The surface our binder covers is a largely helical face of the target, a DUF6686 family protein from Cytophagales, where hydrophobic side chains lie among polar and charged ones. The binder is a nanobody of 116 residues, numbered sequentially along its chain. Every structure and outcome here is computed, with no experiment behind it.

The target: MSNSLQLIEQNDFAYSAQCQKTSHLQMSFGNVSLMMTPKEFSLLKKHVQDTLINIKDIRCPHCRDIFIKTSVTNMSFLFSYDELCHMHDIMVNTLTMLEVQSILDKKE

The starting nanobody: EVQLVESGGGQVETGGSLRLSCQASGSTSGIYMMAWFRQRPGKEREFVATILSEFGPKTYGSSVKGRFTISRDNAKSTVYLQMNSLKPEDTAVYYCYARMKDSESWGQGTQVTVSS

In silico complex, binder last:
Amino acid sequence: MSNSLQLIEQNDFAYSAQCQKTSHLQMSFGNVSLMMTPKEFSLLKKHVQDTLINIKDIRCPHCRDIFIKTSVTNMSFLFSYDELCHMHDIMVNTLTMLEVQSILDKKE
Amino acid sequence: EVQLVESGGGQVETGGSLRLSCQASGSTSGIYMMAWFRQRPGKEREFVATILSEFGPKTYGSSVKGRFTISRDNAKSTVYLQMNSLKPEDTAVYYCYARMKDSESWGQGTQVTVSS
Repeated sequence: MSNSLQLIEQNDFAYSAQCQKTSHLQMSFGNVSLMMTPKEFSLLKKHVQDTLINIKDIRCPHCRDIFIKTSVTNMSFLFSYDELCHMHDIMVNTLTMLEVQSILDKKE
Repeated sequence: EVQLVESGGGQVETGGSLRLSCQASGSTSGIYMMAWFRQRPGKEREFVATILSEFGPKTYGSSVKGRFTISRDNAKSTVYLQMNSLKPEDTAVYYCYARMKDSESWGQGTQVTVSS
């Protein structure tokens, strides 16, 4: 698994990589590693984006008080506003770089 | 349909600066990504910079990060590439690119020549 993973993006919070064999995307932050299909990655990115847009009052941007539900019924991620912004940034940059590579491969 | 017109290319000495412009016209409301690519002599086309209309995040190719800045003026449907600290290796034809849901558009390119 690790030998087939190619780093795509990283920032101070997280990094992303792609498995060369399956095209699945890995996103890793803290003690967490998520392995997702590109579709699952896009859906999570949209969920993160929607969560950020709906935050009305940022009283403590470093306090971990933002829940992101997972597909596991009794488990959620808990992020600060700043962490969620970093997560969103890396997800956007990851999808952008994948699209850029597709553009370069189809340039004709 | 979207048409792209680049401008601002030219000749400049090493260490100099240039600013490229790309004006989009036509059905521009559907553009979700604008980008710059370049093709150096004898090389394949390569990525320079992107800006997403959805959020305005910017991404740069490793060879230009820190020296080039992409920006856009939504009112003019124009994207810019500010190129600083130019090197002879930056000599290339620079192409503007726009992506819509089901289509894409390329500009005709503008020549940038950096003399030593």

Each candidate is compared with the parent sequence, meaning the best design so far.

Engineered into the starting design, Y32K, G56S and Y97H tighten predicted binding. In the binder's CDR1, Tyr32 touches and hydrogen-bonds to target Glu99, whereas lysine holds no steady contact. Position 56 in CDR2 makes none before or after, and histidine at 97 in CDR3 rests against target Ile103 as tyrosine does. These contacts don't explain the gain. All three replacements enter the parent sequence.

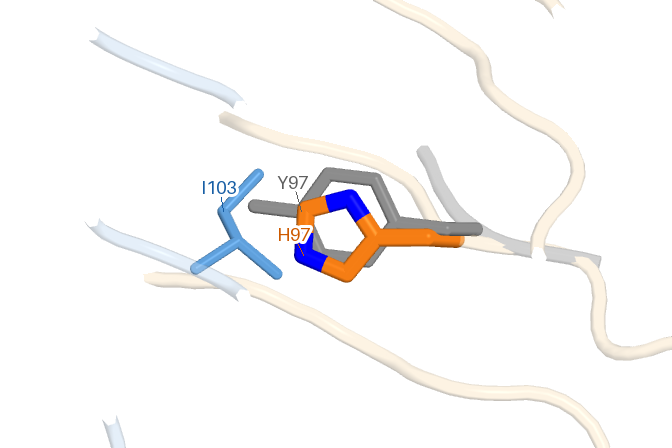
Y97H beside target Ile103, with the old side chain gray, the new one orange and target residues blue. Here and below, any dashes link polar atoms that lie close in one sampled model; only those that persist from model to model count as bonds in the text.

L52Q, F55M and R99N likely leave complex formation unaffected. In CDR2, Gln52 turns a glancing contact into a hydrogen bond with target Thr96, and Met55 takes over phenylalanine's contacts with target Gln49 and Ile53. In CDR3, Asn99 trades arginine's salt bridge to target Glu99 for a hydrogen bond, while removing a positive charge near target Lys106. Gains and losses may cancel, and the parent stays.

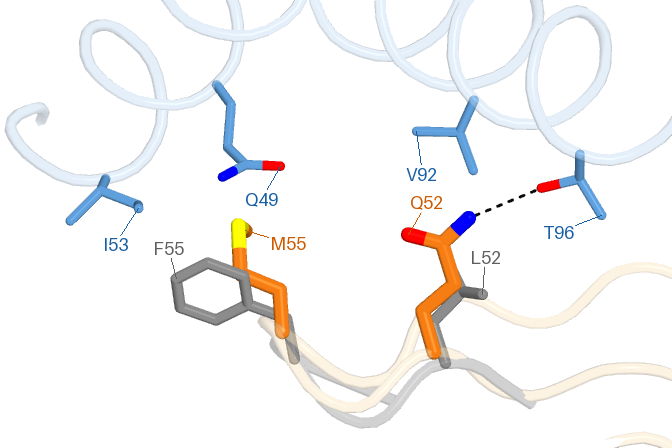
F55M and L52Q with target Gln49, Ile53, Val92 and Thr96.

Next, T50L, T59W and H97N: a large predicted regression from the parent. The candidate has no reliable placement on the target. In the parent's CDR2, Thr50 sits against target Thr96, while Thr59 hydrogen-bonds to target Asn93 and touches Met97. Larger side chains may crowd this area, though Asn97 could also contribute.

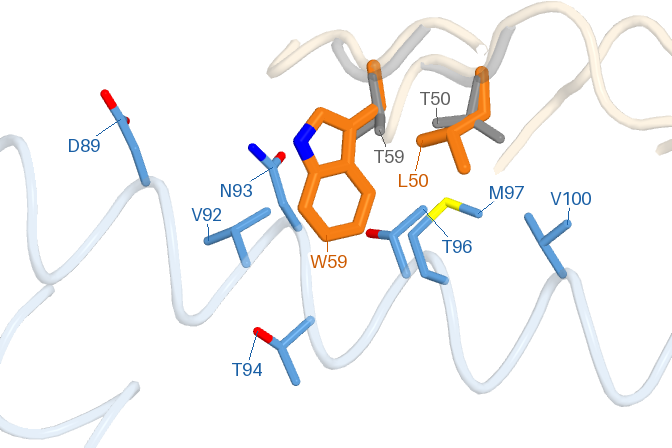
T59W and T50L laid onto the earlier design's pose, near target Asn93, Thr96 and Met97.

Compared with the parent, the binder carrying H97Y, R99K and E104D shows essentially no change in predicted affinity. These CDR3 replacements keep their partners on the target: Tyr97 meets Ile103, and Lys99 and Asp104 preserve salt bridges to Glu99 and Lys106. Similar chemistry seems to do a similar job, and we keep the parent.

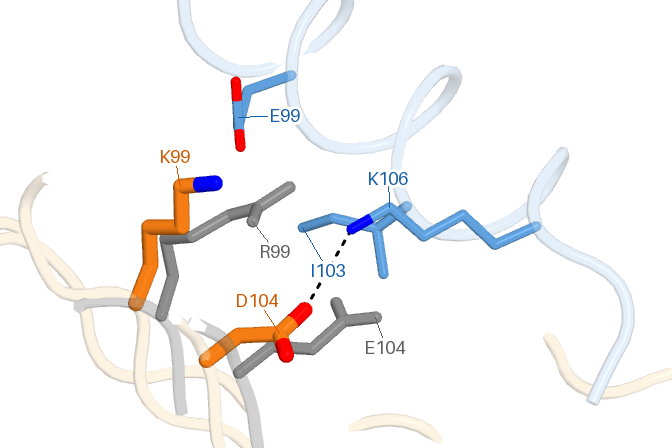
R99K and E104D with target Glu99, Ile103 and Lys106.

Once T50R, F55P and R99K are in, expected affinity is far lower, and the complex is too uncertain to read. Lys99 was just tolerated, so suspicion falls on a long, charged arginine beside target Thr96, or on proline, which removes the aromatic ring and constrains the loop.

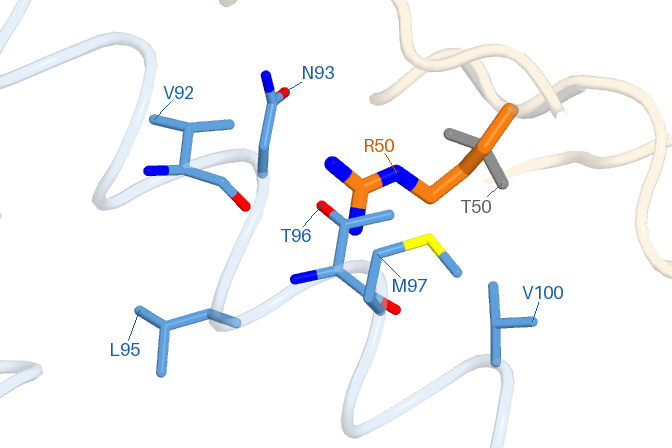
T50R laid onto the earlier design's pose, near target Asn93, Thr96 and Met97.

Introducing T50E and H97Y greatly loosens modelled binding, again leaving no trustworthy arrangement. Tyrosine at 97 has already been accommodated, which points to Glu50. A charged group may be costly to bury against target Thr96.

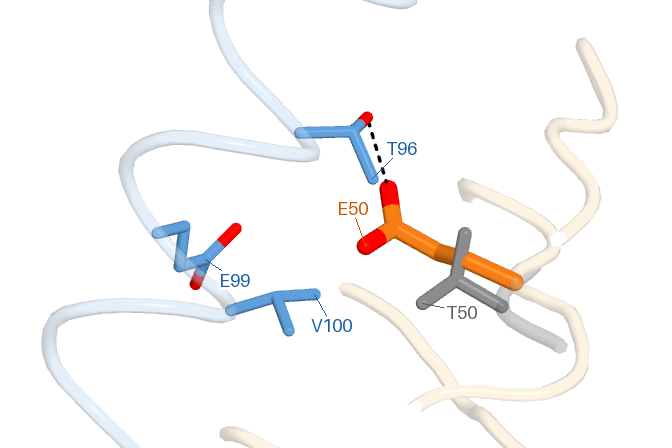
T50E with target Thr96, Glu99 and Val100.

T50N, E54H and H97V likely disfavor complex formation strongly. With no dependable model of the complex, we can only consider the old contacts. Binder Glu54 merely brushes target Gln49, so a poor fit of Asn50, or the loss of the ring against target Ile103, seems more plausible.

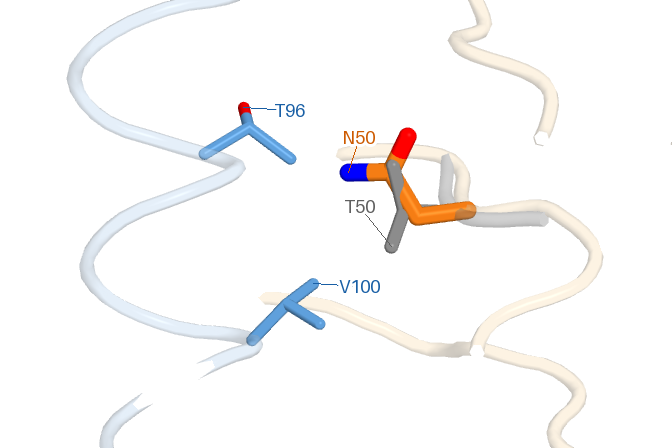
T50N with target Thr96 and Val100.

Now M33L and E104I: a steep predicted step down, with no settled binding position. In the parent, Met33 of CDR1 lies against target Glu99, and Glu104 pairs with target Lys106. Branched leucine may fit less well, and isoleucine cannot form that salt bridge, but we cannot separate the two effects.

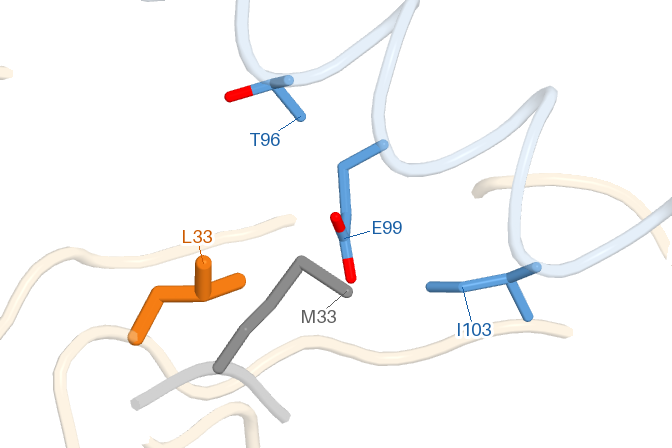
M33L with target Thr96, Glu99 and Ile103.

Relative to the parent, the candidate with E54I, F55V and P57L shows a large loss of predicted affinity. Leu57 keeps proline's contact with target Val92 and adds Asn93, but neither Ile54 nor Val55 engages steadily. Binder Thr50 also loses target Thr96, and Thr59 loses its hydrogen bond. Valine may be too short for position 55, and CDR2 may shift.

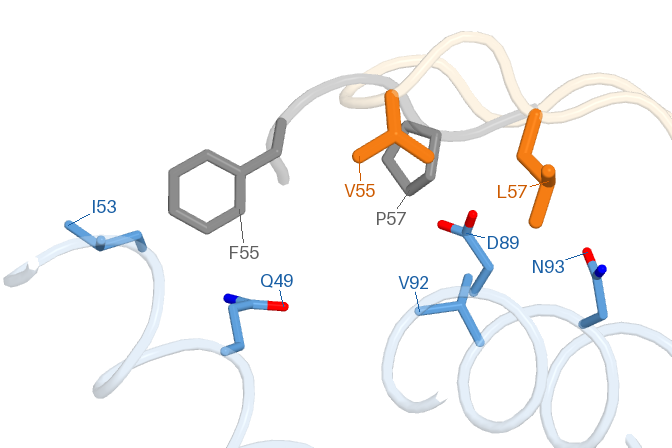
P57L and F55V with target Gln49, Ile53, Val92 and Asn93.

With E54S, F55L and T59S in place, expected affinity is lower. Ser54 and Leu55 make no lasting contact, and Ser59 gives up the hydrogen bond to target Asn93 while only grazing Met97. These smaller side chains appear to leave the target out of reach.

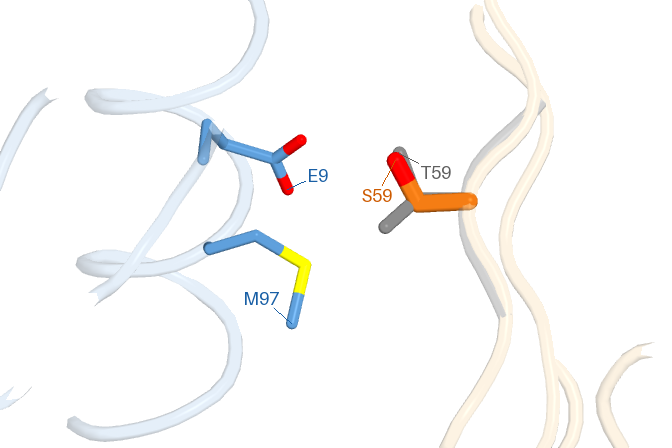
T59S with target Glu9 and Met97, the old binder laid onto the new pose.

Built into the parent, L52Q, T59V and R99H weaken predicted binding. Gln52 again bonds to target Thr96. Val59 touches target Asn93, Thr96 and Met97 but lacks threonine's hydrogen-bonding hydroxyl. His99 touches and hydrogen-bonds to target Glu99 without the salt bridge. Since Gln52 and a neutral residue at 99 were tolerated earlier, the lost polarity at 59 is a reasonable suspect.

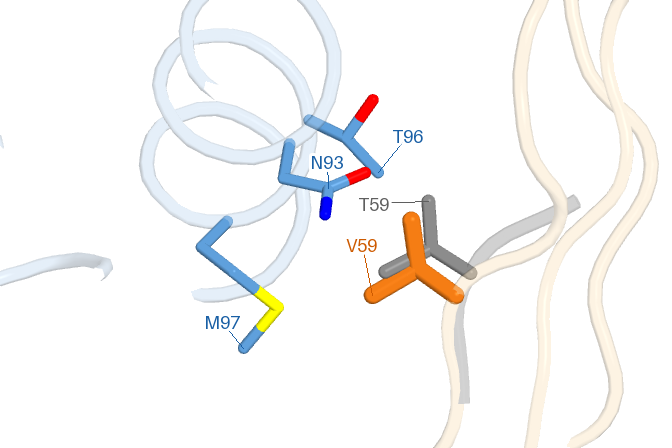
T59V with target Asn93, Thr96 and Met97.

L52F and F55Y likely work heavily against complex formation. Phe52 presses on target Thr96, and Tyr55 keeps the contacts with Gln49 and Ile53 without adding a hydrogen bond. Meanwhile, binder Pro57 loses target Val92, although Thr59 gains Thr96. The bulk at 52 may displace the loop, but the contacts hardly account for so large a drop.

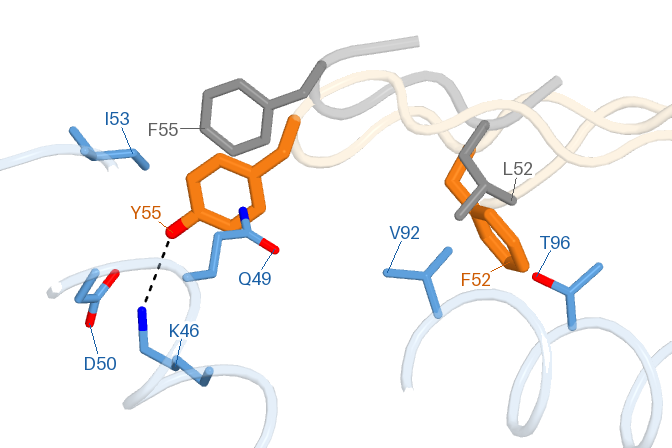
F55Y and L52F with target Gln49, Ile53, Val92 and Thr96.

Then M33K, P57I and E104I: far below the parent in the prediction, with no credible docking arrangement. Lysine might seem a natural partner for target Glu99, but the set also removes the salt bridge to target Lys106 and replaces the rigid proline beside Val92. Any of the three could be responsible.

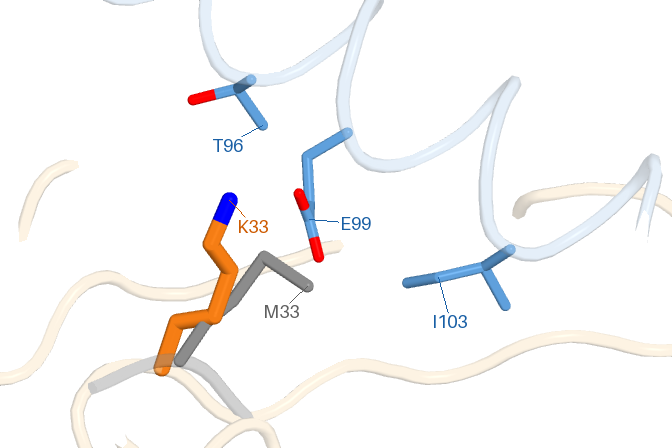
M33K laid onto the earlier design's pose, near target Thr96, Glu99 and Ile103.

Against the parent, the binder carrying L52E, P57W and E104T shows about the same computed affinity. Glu52 and Thr104 have no steady partners, while Trp57 extends from target Val92 to Gln49 and His88. That broader contact may compensate, so the salt bridge to Lys106 appears dispensable in this setting. The parent stays.

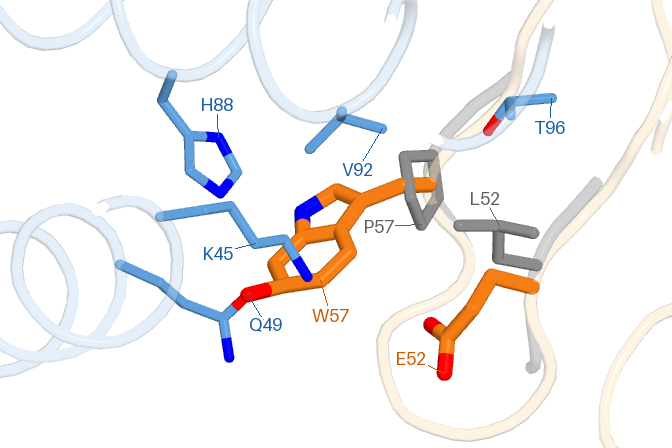
P57W and L52E with target Gln49, His88, Val92 and Thr96.

Once T50S, F55Y and P57N are in the sequence, predicted affinity is higher. Ser50 touches target Thr96 only lightly. Tyr55 leaves target Ile53, lies against Gln49, His88 and Val92, and hydrogen-bonds to Lys45 and Gln49. Asn57 keeps Val92 and forms a hydrogen bond to Asn93, while binder Thr59 loses its own and Met33 loses target Glu99. The new polar network plausibly drives the gain. Tyr55 made no such bonds alongside Phe52, so its value seems to depend on its neighbors. All three replacements carry forward.

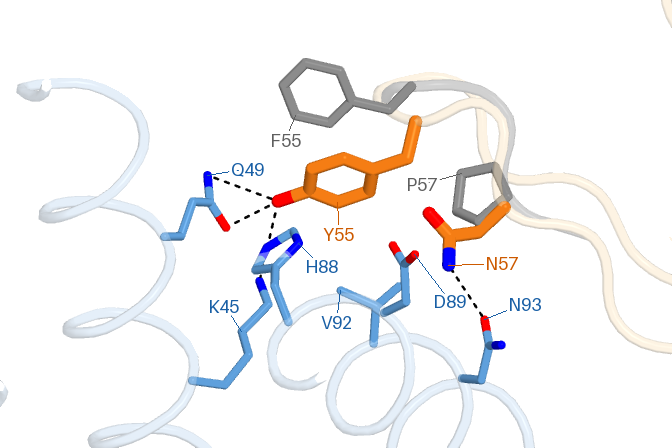
F55Y and P57N with target Lys45, Gln49, His88, Val92 and Asn93, the old binder laid onto the new pose.

Engineered into this parent, T59N and H97Y tighten predicted binding. Asn59 exchanges threonine's contacts with target Asn93 and Thr96 for contact with Met97 and a hydrogen bond to Glu9, on a strand. Tyr97 meets target Ile103 just as histidine does. The new bond is the more visible explanation, though neither replacement is tested alone. Both are kept.

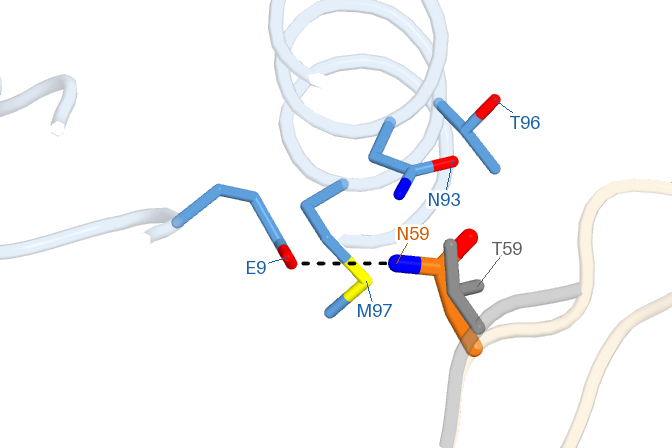
T59N with target Glu9, Asn93, Thr96 and Met97.

That candidate is the best overall, predicted to bind far better than the start, with moderate confidence in its interface. It carries Y32K, T50S, F55Y, G56S, P57N and T59N, with position 97 back to tyrosine.

The final nanobody: EVQLVESGGGQVETGGSLRLSCQASGSTSGIKMMAWFRQRPGKEREFVASILSEYSNKNYGSSVKGRFTISRDNAKSTVYLQMNSLKPEDTAVYYCYARMKDSESWGQGTQVTVSS

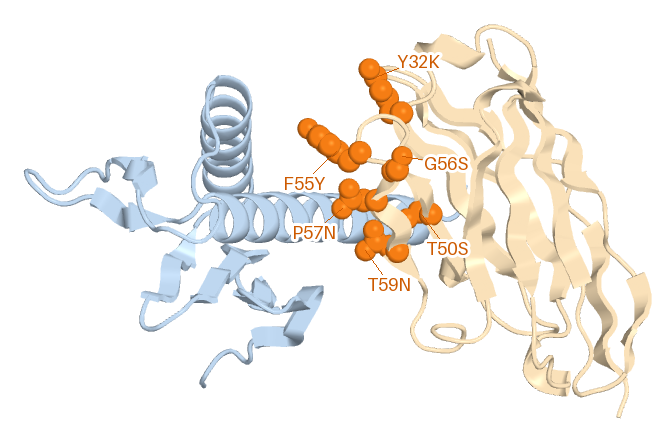
The final complex, target pale blue and binder pale orange, with side chains that differ from the start as orange spheres.

So what does this target want? The predictions favor aromatic cover for its hydrophobic patch at Met97, Val100, Ile103 and Leu104, supplied by the binder's framework residues Phe37, Phe47 and Trp106, which were never varied, and by a ring at 97. Target Glu99 pairs well with arginine or lysine at binder position 99, although asparagine is tolerated in one combination.

In CDR2, the predictions favor side chains that both fit closely and hydrogen-bond: Tyr55 toward target Lys45 and Gln49, Asn57 toward Asn93, and Asn59 toward Glu9. They favor keeping binder position 50 small, as serine or threonine. Larger or charged residues there, valine or leucine at 55, nonpolar or bulky residues at 59, and phenylalanine at 52 all accompany predicted losses, as does changing Met33 together with Glu104. Because the replacements always come in groups, each warning is an inference.